Nanobody substitutions against an ArsR family transcriptional regulator

A tyrosine on a strand of the target, an ArsR family transcriptional regulator, stood out at this site, offering the starting nanobody both a ring to pack against and hydrogen-bonding partners. All structures and binding outcomes here came from computation, and none was measured.

Target sequence: MIEHPGVEDVSVQQVLEALADPARRKVVHTLAHAASPLSCGSFDLPVGRSTSSHHFTVLRQAGLVRQYYIGTTKMNALRSEELERRFPGLLSAVVAAADAEAHQGGGAARGT

Starting binder: EVQLVESGGGLVQAGGSLRLSCAASGFTLSDYQNDWYRQAPGKQRVVVASIIDDDYMVYSNSVKGRFTISRDNAKNTVYLQMNSLKPEDTAVYYCAAIDTSDDDGPTAYWGQGTQVTVSS

Modelled complex:
């Protein structure tokens, strides 16, 4: 069973704490640019499965990600519109910062 | 005892409407993802509509705009409102409650199905 909190019940502290981890920022950055939900296997996270599952749980509980199945495939969707209504500008600023970090770290081939 | 029971299927002319119901007992539907699947003769069972929580629904492209999934939490019942029915909607429709906590694939409770037949 997966529960998704209403974004009105999530504090800015919870969102910031969820985004304080590089792996979780990578997930959010990837979802923001995909323009569609992604399966759990679509993320290139340098961690084992139990640690990866924990990261998705933290993101879900902070109201950043919605998880569900289509058939046998577990999907992740960014709750961007809901969070932008709740905390205007917060998610977009974090995505932009993560974008800048990716370009510095070798993202020129992907972004230019 | 955990049970899902579908009802509301039947014969309807093309362009018509039906409303399917799926009543759950022995567990709380809102703790699960709730799906409607259908299986046409000779075909694989496919998902057509899902309700993830009270505010997030997903539809297959073949039914988007015609079908609506909803849930009445007080009645522990999920519904599928099917409008503008076409002969290709003819299938056995199954209700499912999906436990999404497992990353290796879902554990699901299934109903026995209800037949929907759309005549041209």
């Amino acid at each position: 069973m997966i529960e998704h909190p209403g974004v009105e019940d999530v504090s800015v502290q919870q969102v910031l704490e969820a985004l304080a981890d590089p792996a979780r920022r990578k997930v959010v950055h990837t979802l923001a640019h995909a323009a569609s939900p992604l399966s759990c296997g679509s993320f290139d996270l340098p961690v084992g499965r139990s640690t990866s599952s924990h990261h998705f749980t933290v993101l879900r509980q902070a109201g950043l990600v919605r998880q569900y199945y289509i058939g046998t495939t577990k999907m992740n969707a960014l709750r961007s519109e809901e969070l932008e209504r709740r905390f205007p500008g917060l998610l977009s600023a974090v995505v932009a910062a993560a974008d800048a970090e990716a370009h510095q770290g070798g993202g020129a081939a992907r972004g230019t | 005892e955990v049970q899902l029971v579908e009802s509301g299927g039947g014969l309807v002319q093309a362009g018509g409407s039906l409303r399917l119901s799926c009543a759950a007992s022995g567990f709380t539907l809102s703790d699960y993802q709730n799906d409607w699947y259908r299986q046409a003769p000779g075909k694989q069972r496919v998902v057509v509509a899902s309700i993830i929580d009270d505010d997030y629904m997903v539809y297959s492209n073949s039914v988007k705009g015609r079908f609506t999934i909803s849930r009445d939490n007080a009645k522990n019942t999920v519904y599928l409102q099917m409008n503008s029915l076409k002969p290709e909607d003819t299938a056995v429709y199954y209700c499912a409650a999906i436990d999404t906590s497992d990353d290796d694939g879902p554990t699901a409770y299934w109903g026995q199905g209800t037949q929907v037949t759309v005549s041209s």

Numbering runs sequentially along each chain and follows no antibody scheme. That tyrosine, target Tyr69, met binder Gln33 in CDR1 and much of CDR3, which also reached the target's N-terminus, Arg49, Ser53 and Lys74. CDR2 covered target Arg66 and Tyr68. A script chose the substitutions, applying each set to the running best.

Round 1 swapped tyrosine 56 to phenylalanine, threonine 100 to alanine and proline 106 to glutamate, leaving a weaker predicted binder. Tyr56 in CDR2 had rested against target Arg66 and Tyr68, while Thr100 and Pro106 in CDR3 had both met Tyr69. The variant could not be placed reliably, so lost packing was only a possible cause.

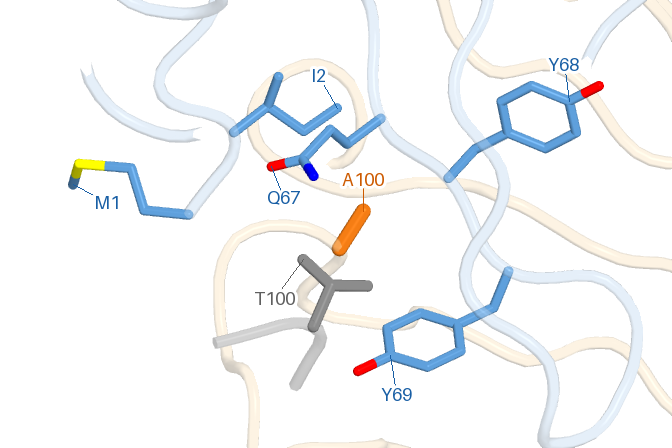
Threonine 100 to alanine, with the old side chain gray, the new one orange and target residues, including Ile2 and Tyr69, blue. Only one of the repeated predictions is pictured each time, with dashes for its possible hydrogen bonds; some don't hold up in repeat predictions, and the text doesn't count them.

Round 2, tyrosine 56 to aspartate, isoleucine 98 to phenylalanine and aspartate 103 to tyrosine, was a large predicted regression. No dependable complex emerged. The substitutions removed a ring from target Arg66 and Tyr68, added bulk beside Tyr69, and took away the carboxylate that had bonded to Ser53 and Lys74. Any of these might have hurt.

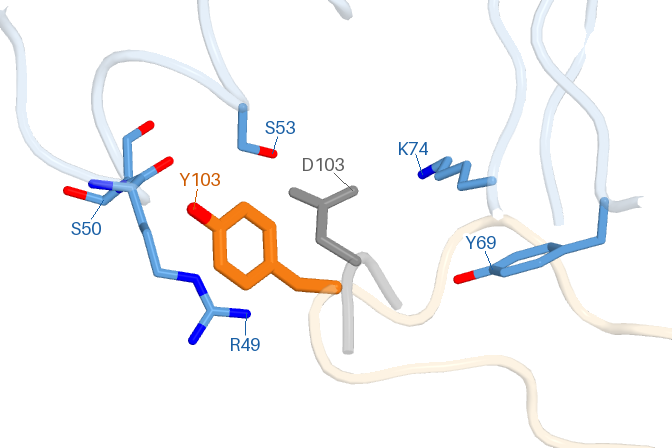
Aspartate 103 to tyrosine, overlaid on the earlier pose, near target Ser53 and Lys74.

Round 3 changed tyrosine 56 to phenylalanine and threonine 100 to valine, giving what was predicted to be a better binder. Phe56 still covered target Arg66 and Tyr68. Val100 kept the backbone hydrogen bond to target Lys74 but lay against Glu3 instead of Ile2 and Tyr69. Each substitution removed a hydroxyl, perhaps making burial easier, although binder Asp99 now sat near the like-charged target Glu3. Both were carried forward.

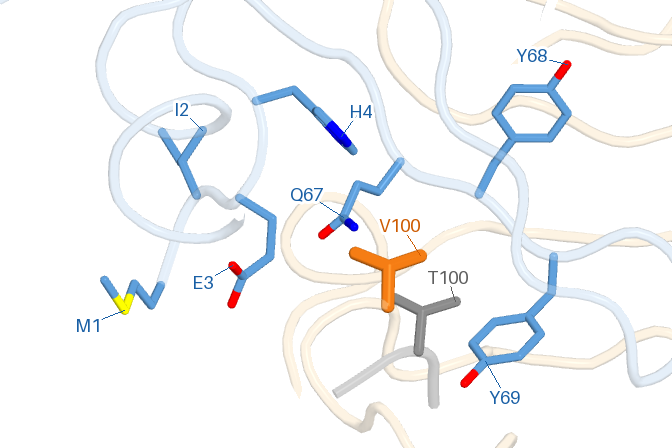
Threonine 100 to valine, with target Ile2, Glu3 and Tyr69.

With valine 100 to threonine, serine 101 to aspartate and aspartate 102 to asparagine, the round 4 binder was expected to fall far short of the running best. Thr100 returned to target Tyr69, Asp101 met Met1, and Asn102 kept the backbone bond to Tyr69. Binder Asp99 even escaped its unfavorable charge pairing, so the contacts did not explain the loss.

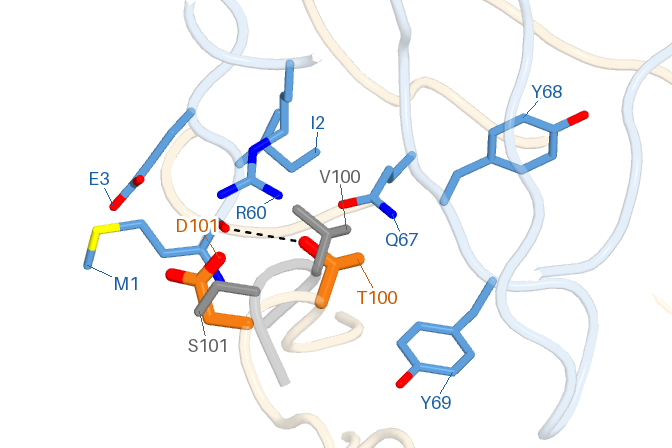
Valine 100 to threonine and serine 101 to aspartate, near target Met1, Glu3 and Tyr69.

Round 5 modelled aspartate 55 to glutamate, valine 100 to alanine and proline 106 to threonine, which appeared to impair binding severely. The binder's placement was uncertain. Glutamate preserved the negative charge that had sat near target Glu82, and alanine shortened the side chain that had met Glu3, possibly leaving a gap.

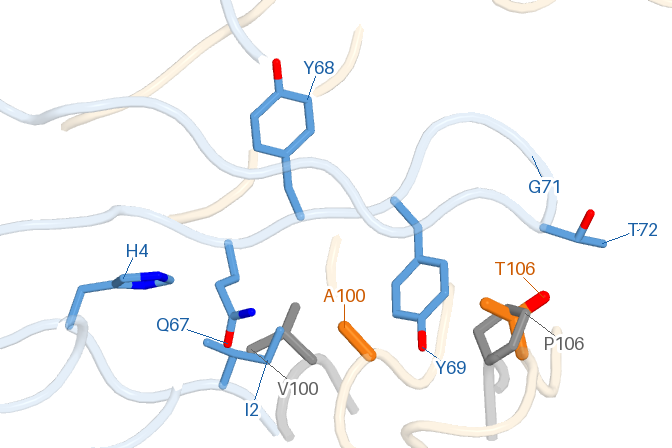
Valine 100 to alanine and proline 106 to threonine, near target Gln67, Tyr69 and Thr72.

In round 6, swapping phenylalanine 56 to tyrosine, aspartate 102 to asparagine and proline 106 to alanine weakened predicted binding. Tyr56 added a contact with target Ala77, and Asn102 held its backbone bond. However, Ala106 gave up proline's packing against target Tyr69 and Thr72, and binder Asp104 lost its salt bridge to Arg49. Their separate costs were unclear.

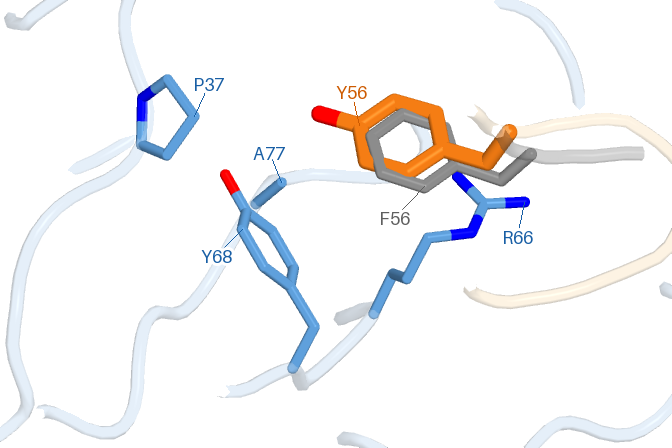
Phenylalanine 56 to tyrosine, with target Arg66, Tyr68 and Ala77.

Round 7, serine 101 to arginine and aspartate 103 to histidine, was a computed step back from the running best. Arg101 lay against target Glu3, which serine had only grazed. His103 met target Arg49 but lacked aspartate's bonds to Ser53 and Lys74, suggesting that a mostly neutral ring was a poor replacement for an acid beside lysine.

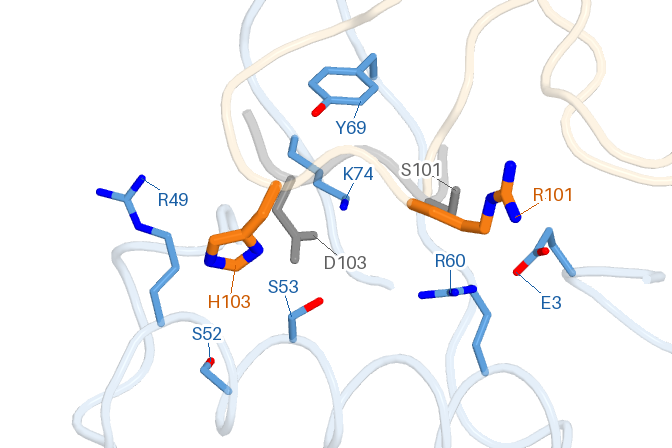
Aspartate 103 to histidine and serine 101 to arginine, near target Glu3, Arg49, Ser53 and Lys74.

Round 8 changed phenylalanine 56 to tyrosine, valine 100 to threonine and aspartate 102 to asparagine, and the prediction was a much worse binder. Tyr56 kept the same partners and Thr100 bonded to the backbone of target Ile2. Binder residues 102 and 105 both lost their backbone bonds to Tyr69, and the salt bridge to target Arg49 disappeared, suggesting a less well seated CDR3.

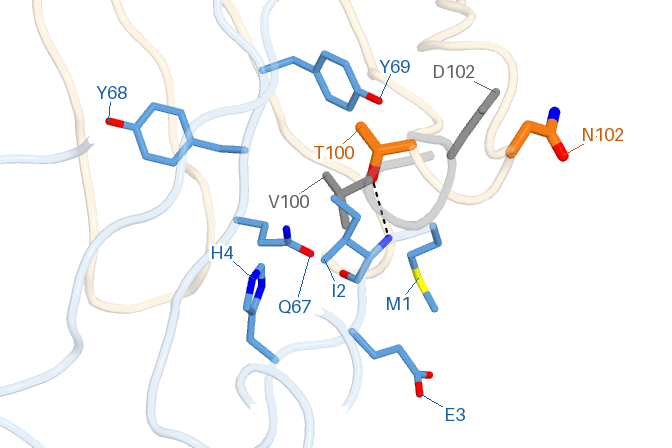
Valine 100 to threonine and aspartate 102 to asparagine, beside target Ile2, Glu3 and Tyr69.

With aspartate 31 to tyrosine, phenylalanine 56 to leucine and aspartate 103 to histidine, round 9 was predicted to underperform by a wide margin. Tyr31 in CDR1 touched target Met1 and Ile2 but lost the hydrogen bond to Met1. Leu56 no longer reached target Tyr68, and His103 rested against Ser53 without the Lys74 salt bridge. Both aromatic packing and charge pairing may have suffered.

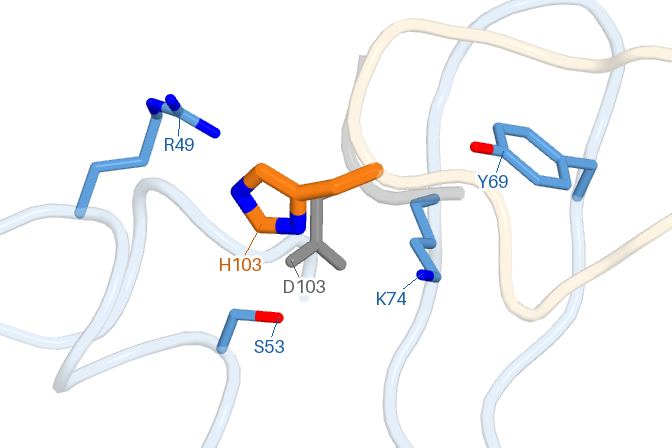
Aspartate 103 to histidine, with target Ser53 and Lys74.

Swapping serine 101 to aspartate and proline 106 to glutamate in round 10 left a weaker binder in the model. Asp101 gained a salt bridge to target Arg60 but also approached Glu3, whose repulsion may have offset it. Glu106 found no lasting partner where proline had met target Tyr69 and Thr72.

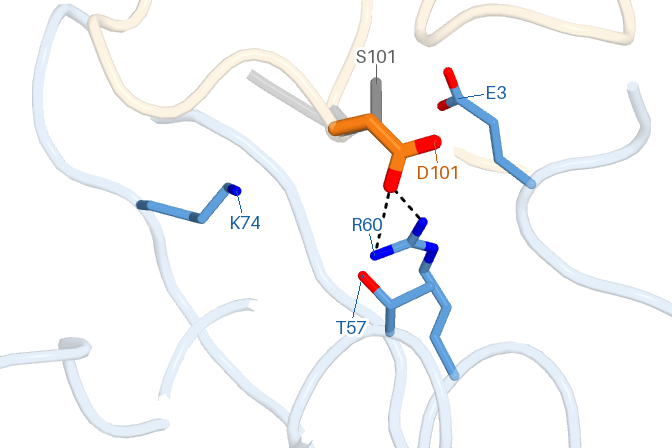
Serine 101 to aspartate, with target Glu3 and Arg60.

Round 11, phenylalanine 56 to tyrosine, isoleucine 98 to leucine and glycine 105 to phenylalanine, was a predicted regression. Tyr56 packed as before, but Leu98 only brushed target Tyr69, and Phe105 lost glycine's backbone bond to it. Isoleucine's branching and glycine's flexibility may have fitted this surface better.

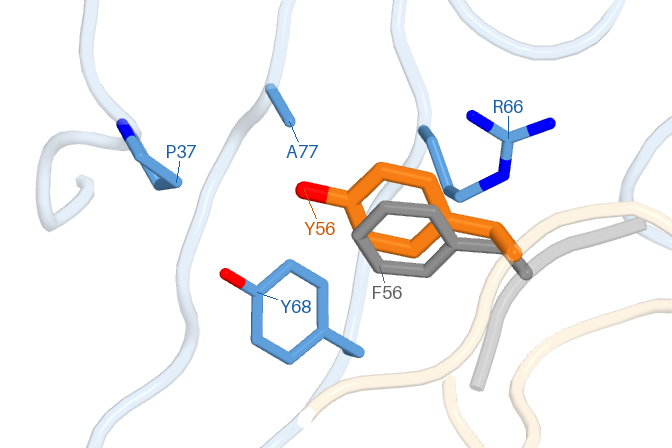
Phenylalanine 56 to tyrosine, beside target Arg66 and Tyr68.

Round 12 changed aspartate 31 to glutamate, aspartate 55 to tyrosine and serine 101 to alanine, yielding a better predicted binder. Glu31 preserved the packing and hydrogen bond with target Met1, and Ala101, like serine, made only glancing contacts. Tyr55 lightly touched target Arg66 and Glu82, replacing an acid that had faced the latter. Relief of that repulsion was a plausible cause, though never tested alone. All three were kept.

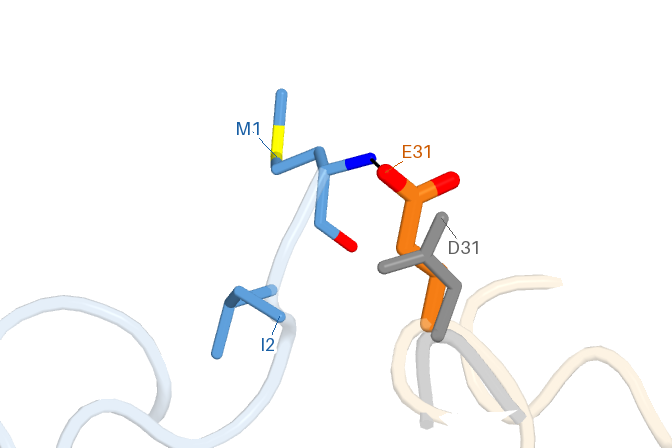
Aspartate 31 to glutamate, with target Met1 and Ile2.

With glutamate 31 to aspartate, phenylalanine 56 to tyrosine and alanine 101 to aspartate, round 13 was expected to trail the running best badly. The shorter Asp31 missed the hydrogen bond to target Met1, although aspartate had made it in an earlier design. Tyr56 kept its partners and Asp101 paired with target Arg60, so the contacts explained little of the drop.

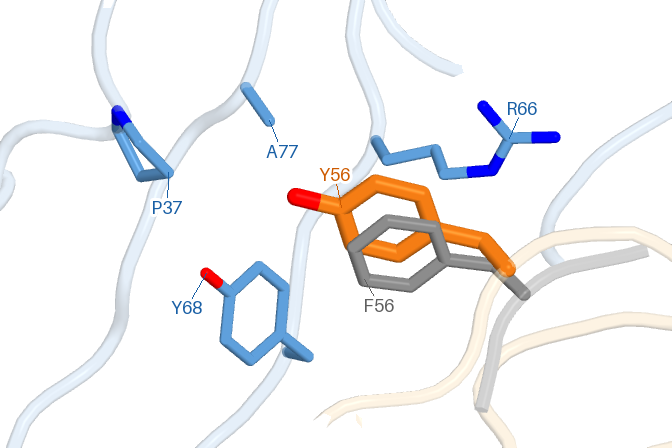
Phenylalanine 56 to tyrosine, near target Pro37, Arg66, Tyr68 and Ala77.

Round 14 modelled aspartate 104 to serine, proline 106 to threonine and threonine 107 to tyrosine, which appeared to enhance binding. Ser104 gave up the salt bridge to target Arg49, Thr106 lost proline's packing, and Tyr107 merely skimmed target Gly71. Elsewhere, binder Val58 met Tyr68, Val100 reached Gln67, and Gly105 regained its backbone bond to Tyr69, so the benefit may have come from the loops resettling. All three entered the running best.

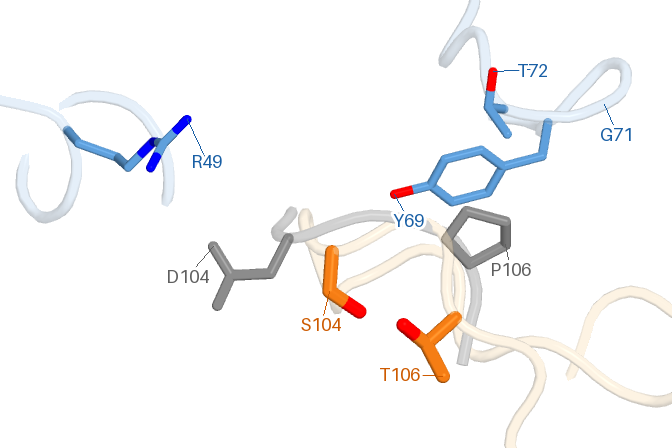
Proline 106 to threonine and aspartate 104 to serine, near target Arg49, Tyr69 and Thr72.

Round 15 swapped valine 100 to alanine, aspartate 103 to glutamate and serine 104 to tryptophan, leaving a far weaker predicted binder. No trustworthy arrangement was found. Alanine may have been too small to replace valine against target Glu3 and Gln67, while the longer acid or bulky tryptophan may have disturbed the fit near Lys74 and Tyr69.

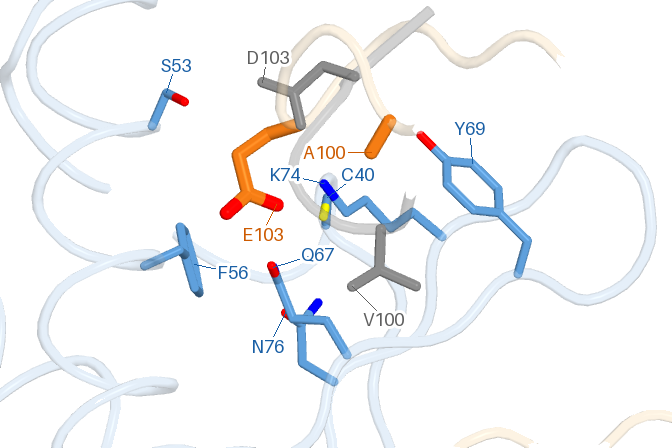
Valine 100 to alanine and aspartate 103 to glutamate, overlaid on the earlier pose, near target Gln67, Tyr69 and Lys74.

Round 16, serine 104 to phenylalanine and tyrosine 107 to lysine, was a computed decline. Phe104 touched target Tyr69 as lightly as serine had, probably leaving its hydrophobic ring exposed. Lys107 lost the faint contact with target Gly71, and binder Val100 slipped away from Gln67.

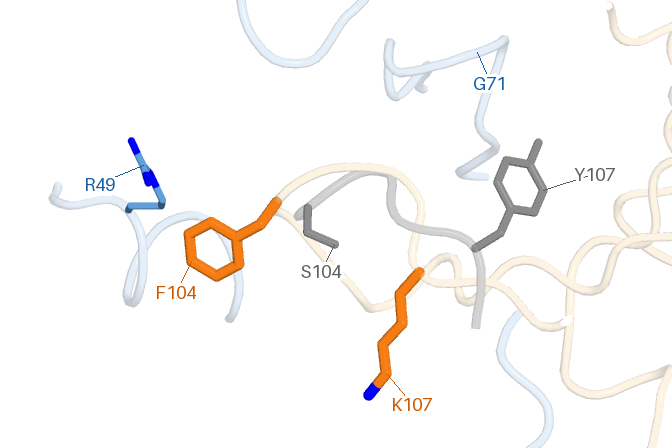
Serine 104 to phenylalanine and tyrosine 107 to lysine, with target Arg49 and Gly71.

Round 17 changed glutamate 31 to aspartate, alanine 101 to aspartate and aspartate 102 to serine, giving a much worse predicted binder. Asp31 lost the hydrogen bond to target Met1, and Asp101 sat near both Arg60 and the like-charged Glu3. Ser102 made backbone bonds to target Tyr69 and Lys74, so the contacts pointed tentatively to the other two substitutions.

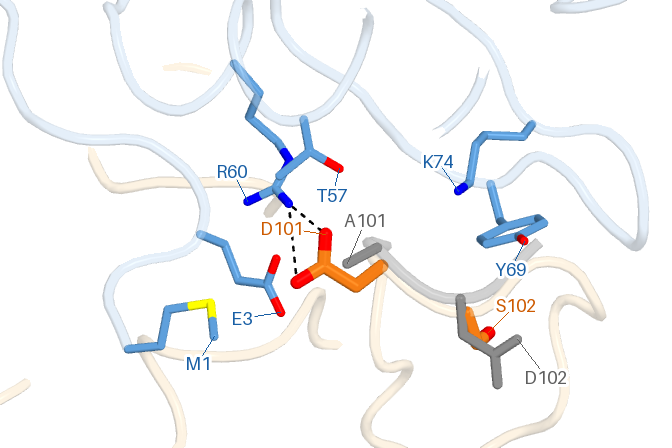
Alanine 101 to aspartate and aspartate 102 to serine, near target Glu3, Arg60, Tyr69 and Lys74.

With glutamine 33 to leucine and alanine 101 to aspartate, round 18 was predicted to lag far behind the running best. The complex could not be modelled with confidence. Gln33 had packed against target Tyr68 and Tyr69 and bonded to the latter's backbone, which a leucine side chain cannot do. That loss could not be separated from the added charge at 101.

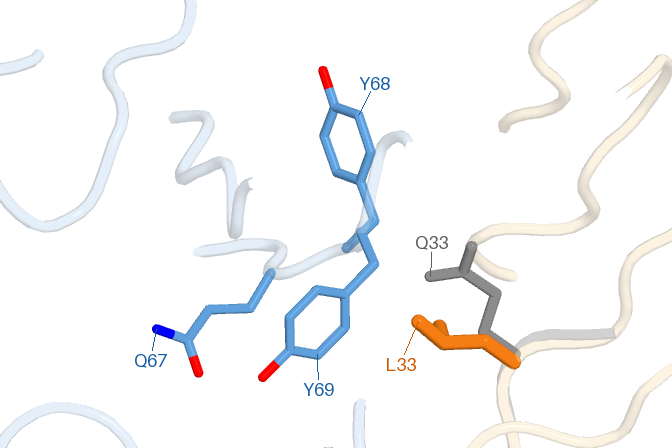
Glutamine 33 to leucine, overlaid on the earlier pose, beside target Gln67, Tyr68 and Tyr69.

The best design overall came from round 14 and also carried the substitutions of rounds 3 and 12. It was predicted to bind far better than the start, with a confidently modelled interface in which binder Tyr55 also hydrogen-bonded to target Glu8.

Final binder: EVQLVESGGGLVQAGGSLRLSCAASGFTLSEYQNDWYRQAPGKQRVVVASIIDDYFMVYSNSVKGRFTISRDNAKNTVYLQMNSLKPEDTAVYYCAAIDVADDSGTYAYWGQGTQVTVSS

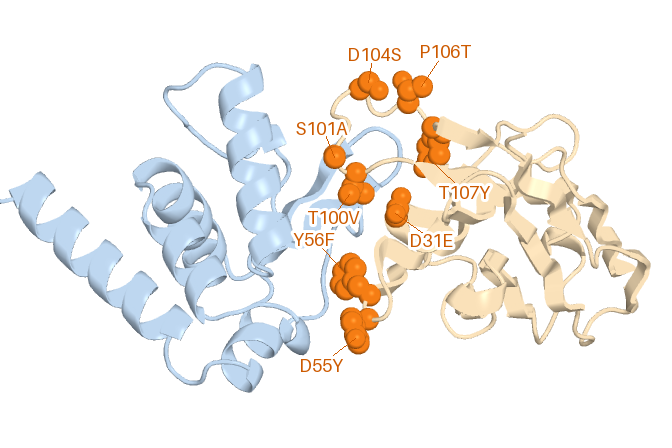
The whole final complex, with the target pale blue, the binder pale orange and side chains that differ from the start as orange spheres.

The predictions favored a binder that covered the target strand from Arg66 to Tyr69. On the binder, that meant hydrophobic Ile52, Phe56, Val58 and Ile98, a hydrogen-bonding amide at 33, an acid at 53 facing Arg66, and backbone bonds from Asp102 and Gly105 to Tyr69. Target Lys74 was held by the backbone of Val100 and the charge of Asp103. Around this core, the favored binder had glutamate at 31 reaching the target's N-terminus, an uncharged residue at 55 and a small neutral one at 101. Its original Asp104 salt bridge and Pro106 packing were dispensable in the final combination.

The predictions disfavored designs that restored tyrosine at binder position 56 or removed its ring, put alanine or threonine in place of Val100, or replaced Gln33, Asp102 or Asp103. Designs with aspartate at 101 also fared poorly, even when it paired with target Arg60. Because substitutions always came in groups, each of these preferences remained an inference.